Researcher: The target is a Rieske domain-containing protein from Bacteroidota: MSNRLLLILTTVVLTLGSWQCRKKNDQIPLVSVNITMNINEPQFFDLSAVGGWVYVTGGSRGIIVYRNNLNEFSAYDRHAPFNVDEECQVKVTEDNVIIEDPCSGSQWLIIDGSLLQGPAGRSLQSYSTTFSDPILHIYN

The starting antibody Fv, with each chain numbered sequentially and its residues prefixed H: (heavy) or L: (light), is: VH: EVQLVESGGGLMRPGGSLKLSCAASGFIFKYYNMSWVRQTPEKRLEWVAYITALRGDTYYADTEKGRFTISRDNAKNTLYLQLSSLKIEDTAMYYCVRTSTGKYSIYYWGQGTSVTVSS VL: DIKMTQSPSSMYASLGERVTFTCKASQDIFYVLSWFQQRPGKSPKTLIYRASELKDGVPSRFSGSGSGQDYSLTISSLEYEDMGVYFCLQANLTRLTFGGGTKLELK

In silico complex, binder last:
Amino acid sequence: MSNRLLLILTTVVLTLGSWQCRKKNDQIPLVSVNITMNINEPQFFDLSAVGGWVYVTGGSRGIIVYRNNLNEFSAYDRHAPFNVDEECQVKVTEDNVIIEDPCSGSQWLIIDGSLLQGPAGRSLQSYSTTFSDPILHIYN
Amino acid sequence: EVQLVESGGGLMRPGGSLKLSCAASGFIFKYYNMSWVRQTPEKRLEWVAYITALRGDTYYADTEKGRFTISRDNAKNTLYLQLSSLKIEDTAMYYCVRTSTGKYSIYYWGQGTSVTVSS
Amino acid sequence: DIKMTQSPSSMYASLGERVTFTCKASQDIFYVLSWFQQRPGKSPKTLIYRASELKDGVPSRFSGSGSGQDYSLTISSLEYEDMGVYFCLQANLTRLTFGGGTKLELK
Repeated sequence: MSNRLLLILTTVVLTLGSWQCRKKNDQIPLVSVNITMNINEPQFFDLSAVGGWVYVTGGSRGIIVYRNNLNEFSAYDRHAPFNVDEECQVKVTEDNVIIEDPCSGSQWLIIDGSLLQGPAGRSLQSYSTTFSDPILHIYN
Repeated sequence: EVQLVESGGGLMRPGGSLKLSCAASGFIFKYYNMSWVRQTPEKRLEWVAYITALRGDTYYADTEKGRFTISRDNAKNTLYLQLSSLKIEDTAMYYCVRTSTGKYSIYYWGQGTSVTVSS
Repeated sequence: DIKMTQSPSSMYASLGERVTFTCKASQDIFYVLSWFQQRPGKSPKTLIYRASELKDGVPSRFSGSGSGQDYSLTISSLEYEDMGVYFCLQANLTRLTFGGGTKLELK
């Protein structure tokens, strides 16, 4: 009787230890995006060069648009995917390569939206793009 | 702090080949677009070649098309420029540069390495 | 390609003077322009990007302005260390186009 009680107590202790690791809500609000842009317009002229980027209205907290090469663009929501309810807006840093969450210090690479530095645990929310010069479409 | 240190320049005859190197430090090299820019003896600045971060897509000035090759070794934090079929007009100080926003400003300039082509 | 024209090619000025450099593009470049300083015997140094934004560490006596095809760099009060050559730059796609430079010499 005492040996079975000890075994049961040991099993309960081991299983309770695993329940303390809950993930925070890192999913940003999913909103409809369907944006058409003429990149020859003055406000988008930064996209006339490979490596250029602009902020665009849209998505949950705005969109970063980056020109990867002559025919490829990337688009990311600016809503930080960490402590989502705080609605922190990520920004492109002075070096124009790193995207940073000013609230948490999390960082991502502008080239592909991939996570570089926590505490965030996922990449930036991205949107699909198609380009037929000079018309860029951003959508989900 | 950001440092860009070029090497591999020298005196060459026309038709020769030379490989320039640029050692980068003070930043995560693989995340940045890079370029080579040269300054002629007349002090004119000329863009030579451009390479994108990560994927390494390459672009060249029209006058250099087919003769020069830009490349990068992200594991060694090194940018390269292979100069082939050298001409007297290629005589210049060659600068490794890190570009910032696509306009493209050259935010950091290297120290330069000298290439002289003479017969 | 876009042509960048700088004038004058050289100038003399006295300490404390206001000095203005100009750069003209062959077409509208929509403030996509940078300014560089090259001191004698040194590598070029970036001063201004996006026509008017100072790079960190550049003294506030430097300013840039302009739009369309016409851009300028101003030194509000010339100092000894400002001697050198000043270049403008614009980029289109991956092509970088420099102006011919303006040499500044102290009187």

Modeller: All structures and binding effects discussed here are computed predictions, not experimental findings.

Researcher: In H:T101S + H:Y104L, the original CDR-H3 threonine grazes the target's Gly51 and Asn96, while the tyrosine rests against Asp46 and Ala49 and hydrogen-bonds to the Asp46 backbone. Is this variant worth synthesizing for tighter binding?

Modeller: Likely yes: predicted binding improves greatly, making it the current lead. H:Ser101 lies against Asn96 and forms a backbone hydrogen bond to it. H:Leu104 keeps the packing without the hydrogen bond, and the bonds from H:Tyr32 to Asp95 and H:Tyr50 to Val50 also disappear. A closer fit may outweigh those losses, but this pair alone cannot apportion credit.

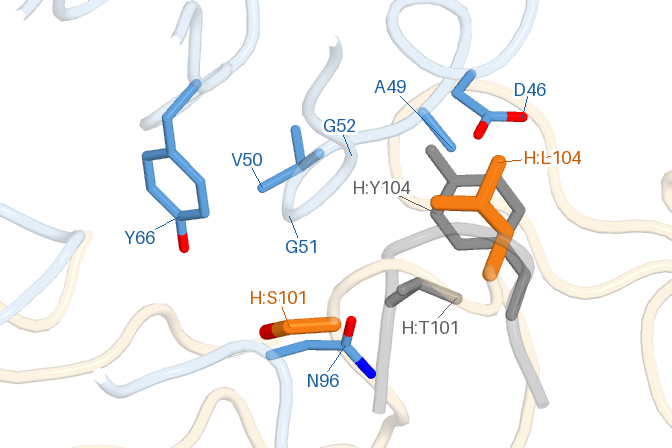
H:T101S + H:Y104L near Asp46, Ala49 and Asn96, with old side chains gray, new ones orange and target residues blue. Throughout, dashed lines are the polar contacts of just the one model drawn; a bond that most other predictions lack is treated as absent in the text.

Researcher: L:Ile29 brushes target Phe45, while L:Leu93 contacts Leu70 and pairs its backbone with those of Ser48 and Val50. True or false: L:I29T + L:L93F is predicted to favor binding.

Modeller: False; it is predicted to disfavor binding strongly. No reliable bound arrangement emerges, so contacts cannot explain the result. Phenylalanine might disturb the backbone pairing, but either mutation could be responsible.

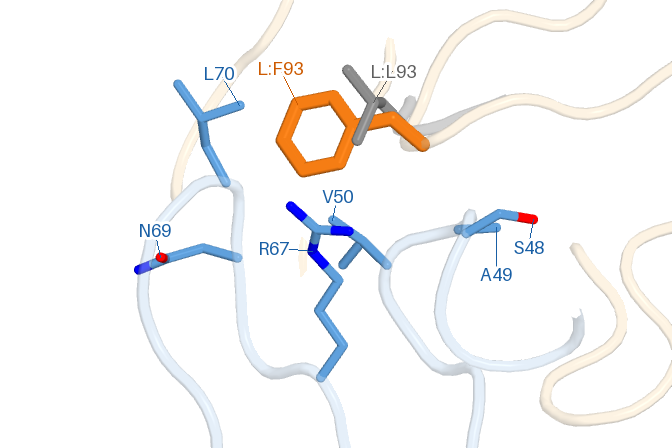
L:L93F beside target Ser48, Val50 and Leu70.

Researcher: H:Gly102 shares a backbone hydrogen bond with target Gly51, and L:Asp28 hardly reaches Phe45. With H:G102S + L:D28N, would modelled binding get stronger?

Modeller: No, it is expected to weaken sharply, again without a trustworthy pose. The loop may need glycine's flexibility, though that mutation is not isolated here.

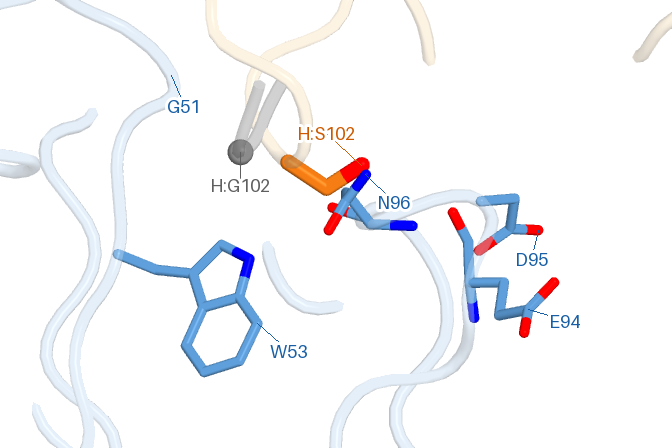
H:G102S laid onto the earlier design's pose, near target Gly51, Trp53 and Asn96.

Researcher: H:Leu104 sits against target Asp46 and Ala49. Tell me plainly whether restoring tyrosine with H:L104Y helps or harms.

Modeller: It harms predicted binding, so leucine stays. Tyrosine hydrogen-bonds to Asp46, including its backbone, and packs against Asp46 and Gly52, but leaves Ala49. Nonpolar contact with that alanine may be worth more than polar bonds that compete with water.

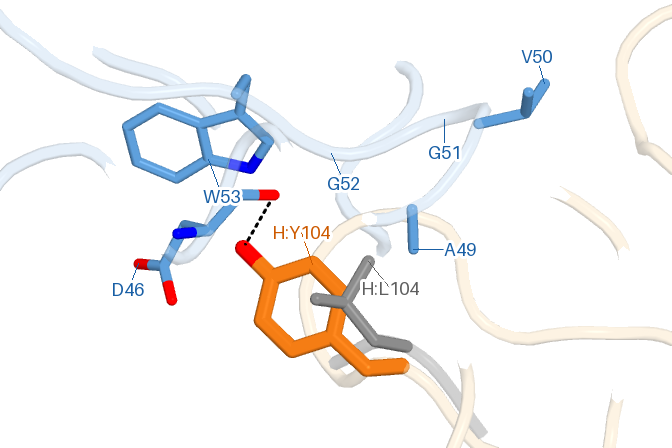
H:L104Y among target Asp46, Ala49 and Gly52.

Researcher: H:Tyr50 in CDR-H2 leans on target Val50. Could you help me understand how H:Y50W affects recognition?

Modeller: Predicted recognition suffers badly. Tryptophan still touches Val50, and L:Tyr31 gains contact with Phe45, but L:Leu93 loses its backbone bond to Val50. The larger ring probably disturbs that neighboring pairing.

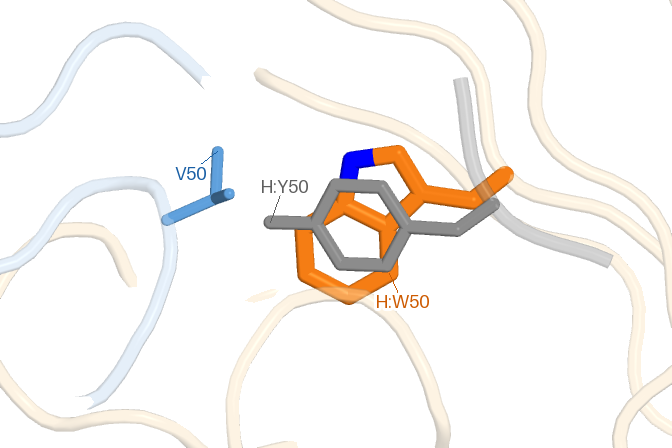
H:Y50W against target Val50.

Researcher: L:Ala91 in CDR-L3 only just reaches target Ala49. Is L:A91L worth making if I want tighter binding?

Modeller: Yes, probably; it is predicted to bind better and becomes the current lead. Leucine packs against Ala49, plausibly filling space that alanine leaves empty. H:Tyr50 regains its bond to the Val50 backbone and L:Ile29 settles against Phe45, although H:Tyr31 loses contact with Val97.

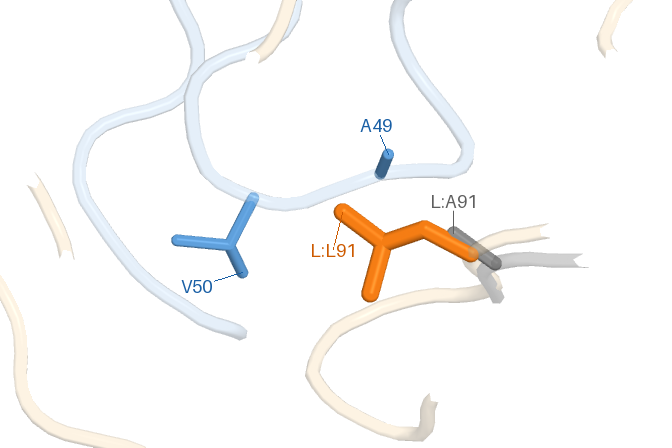
L:A91L beside target Ala49 and Val50.

Researcher: In this lead, H:Leu104 makes just a backbone hydrogen bond to target Asn96. True or false: H:L104Y would favor predicted binding here.

Modeller: True; the prediction improves, and this variant becomes the current lead. Tyrosine keeps that bond and lies against Trp53, Thr93, Glu94 and Asn96. H:Tyr31 recovers Val97, and H:Ser101 bonds to the Val50 backbone. With L:Leu91 covering Ala49, position H:104 apparently faces another patch, where a broad ring fits well. That would explain why the same mutation has opposite effects in the two backgrounds.

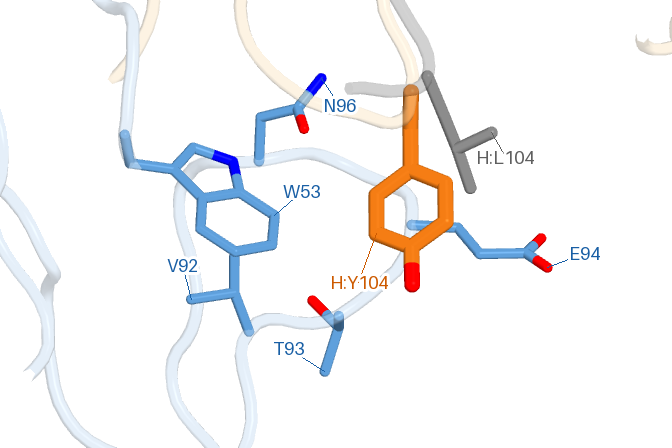
H:L104Y near target Trp53, Thr93, Glu94 and Asn96.

Researcher: H:G102W + H:Y104N replaces that ring and a glycine that skims target Asp46, Gly52, Trp53 and Asn96. Would computed binding strengthen?

Modeller: No, it is predicted to be much weaker. H:Trp102 contacts Asp46 and Ala49 and bonds to the Asp46 backbone, H:Asn104 bonds to the Glu94 backbone, and H:Lys103 gains a salt bridge with Asp46. However, the tyrosine's packing vanishes, and H:Ser101 loses its hold on Val50 and Gly51. The new contacts seem a poor substitute.

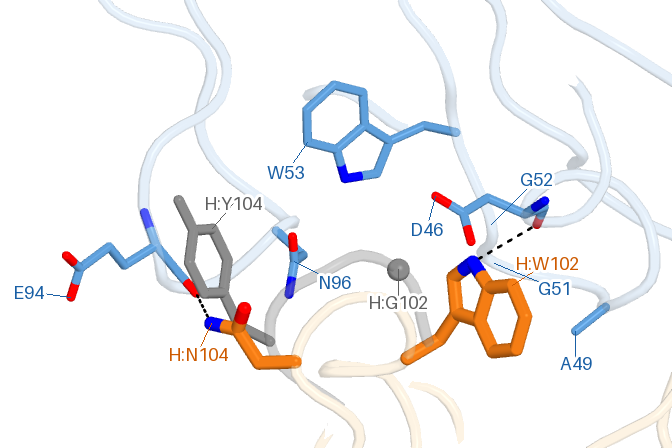
H:G102W + H:Y104N near target Asp46, Ala49 and Glu94, with the old binder laid onto the new pose.

Researcher: H:S101H + H:G102L changes the same glycine and the serine that touches target Gly51 and bonds to Val50 and Asn96. Plainly, does it help or harm?

Modeller: It harms modelled binding. Histidine contacts Gly51 and Asn96 and keeps the Asn96 bond, but bonds to the backbone of Gly51 instead of Val50. Leucine reaches Asp46 and Ala49, while H:Tyr104 loses Thr93. Extra bulk at either position may shift the loop.

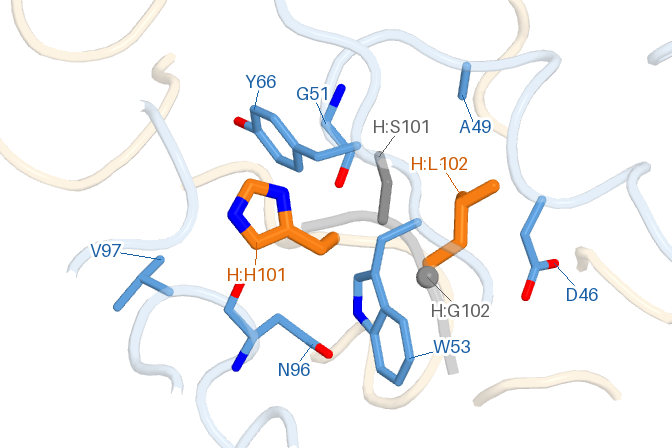
H:S101H + H:G102L near target Asp46, Ala49, Gly51 and Asn96.

Researcher: L:Ile29 in CDR-L1 only grazes target Phe45 in the current lead. What does L:I29L do to recognition?

Modeller: Predicted recognition is essentially the same, so isoleucine stays. Leucine touches Phe45 just as lightly, suggesting that branching matters little at this edge.

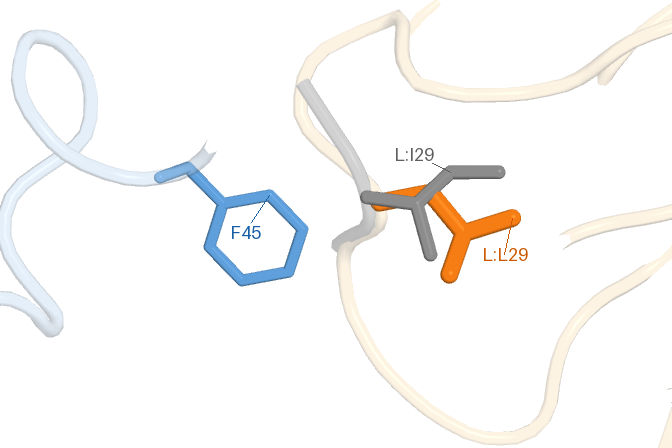
L:I29L beside target Phe45.

Researcher: H:Tyr31 in CDR-H1 covers target Val97, Leu109 and Leu116. Does H:Y31F merit synthesis for tighter binding?

Modeller: Probably not; computed binding looks unchanged, and the lead stands. Phenylalanine keeps those contacts and adds Ile98. This hydrophobic patch seems content with either ring, so the hydroxyl probably contributes little.

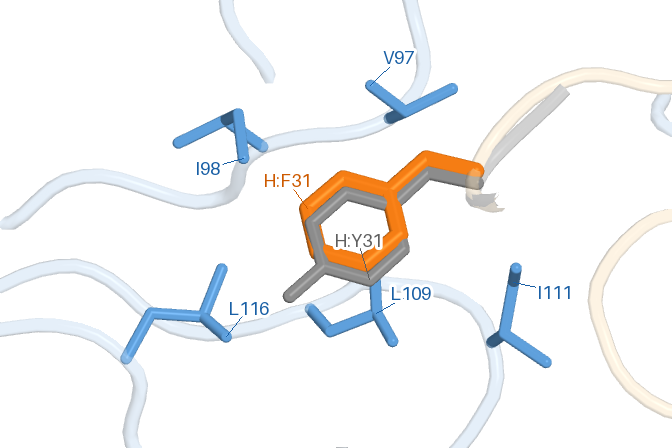
H:Y31F against target Val97, Ile98, Leu109 and Leu116.

Researcher: L:Asp28 skims target Phe45, and L:Val32 packs against it. True or false: L:D28T + L:V32T is expected to favor binding.

Modeller: False; predicted binding is about the same, and neither mutation is kept. Each threonine touches Phe45 much as its predecessor does. Threonine resembles valine in shape, which probably preserves the packing at L:32.

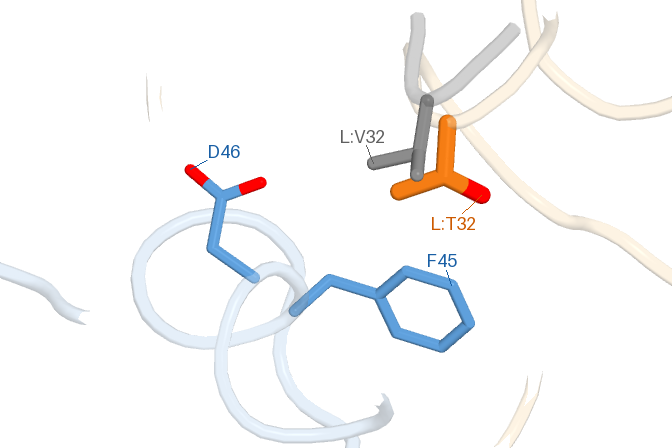
L:V32T near target Phe45 and Asp46.

Researcher: L:Phe30 rests on target Pro42 and Phe45. If the binder carried L:F30Y, would predicted binding tighten?

Modeller: No, it is expected to stay about level, so phenylalanine remains. Tyrosine retains the same packing, and its hydroxyl has no apparent partner.

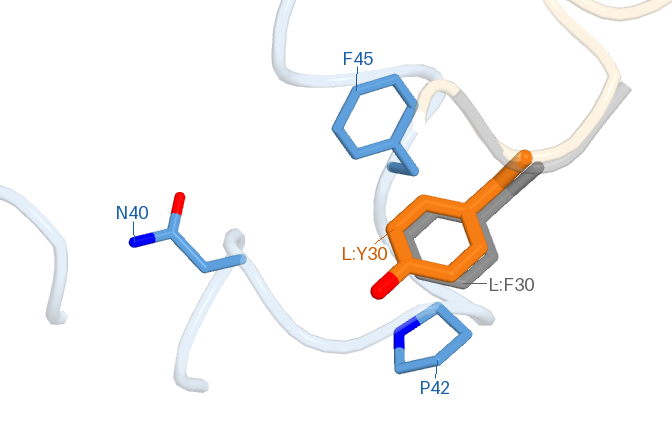
L:F30Y beside target Asn40, Pro42 and Phe45.

Researcher: H:Tyr104 spans target Trp53, Thr93, Glu94 and Asn96, while L:Val32 meets Phe45. Tell me whether H:Y104N + L:V32W helps or harms.

Modeller: It harms predicted binding severely. Asparagine scarcely reaches Glu94 and Asn96. Tryptophan packs against Asp46 and Ala49 and hydrogen-bonds to Ser48 and the Phe45 backbone. Losing the tyrosine ring is a plausible cause, since both variants containing H:Y104N fare poorly, but each also introduces a bulky tryptophan.

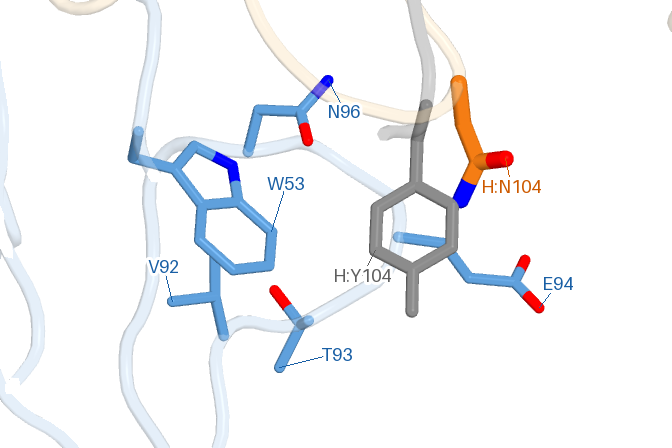
H:Y104N near target Trp53, Thr93, Glu94 and Asn96.

Researcher: Which design comes out best overall?

Modeller: The one carrying H:T101S + L:A91L, with H:Tyr104 restored. It is predicted to bind far better than the start, with a confidently modelled interface: VH: EVQLVESGGGLMRPGGSLKLSCAASGFIFKYYNMSWVRQTPEKRLEWVAYITALRGDTYYADTEKGRFTISRDNAKNTLYLQLSSLKIEDTAMYYCVRTSSGKYSIYYWGQGTSVTVSS VL: DIKMTQSPSSMYASLGERVTFTCKASQDIFYVLSWFQQRPGKSPKTLIYRASELKDGVPSRFSGSGSGQDYSLTISSLEYEDMGVYFCLQLNLTRLTFGGGTKLELK

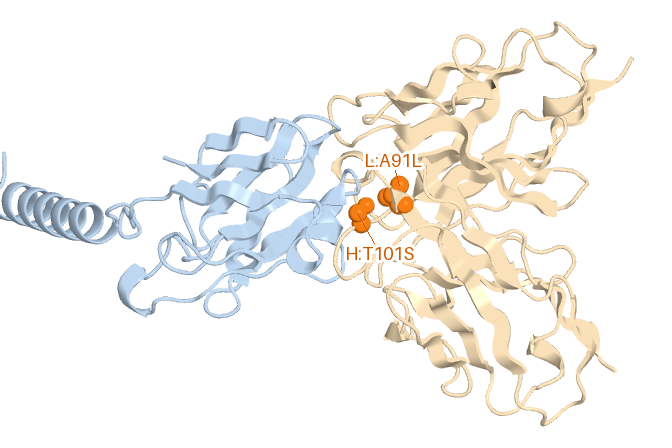
The final complex, with the target pale blue, the binder pale orange and the side chains changed by H:T101S + L:A91L as orange spheres.

Researcher: What does this target want from a binder?

Modeller: The predictions favor a close fit around the target's Ser48 to Gly51 stretch and Asn96. That means leucine at L:91 against Ala49, backbone pairing from L:Leu93, and hydrogen bonds to the Val50 backbone from H:Tyr50 and the small H:Ser101, which also bonds to Asn96. With L:Leu91 present, they favor tyrosine at H:104 against Trp53 and its neighbors; without it, leucine does better.

Around this center, L:Arg50 pairs with target Asp46, and either phenylalanine or tyrosine serves at H:31 and L:30 on the hydrophobic patches. Conservative changes near Phe45 make little predicted difference.

The predictions argue against tryptophan at H:50. They also discourage enlarging H:Ser101, H:Gly102 or L:Leu93, or placing asparagine at H:104 or tryptophan at L:32, although those warnings rest on paired mutations.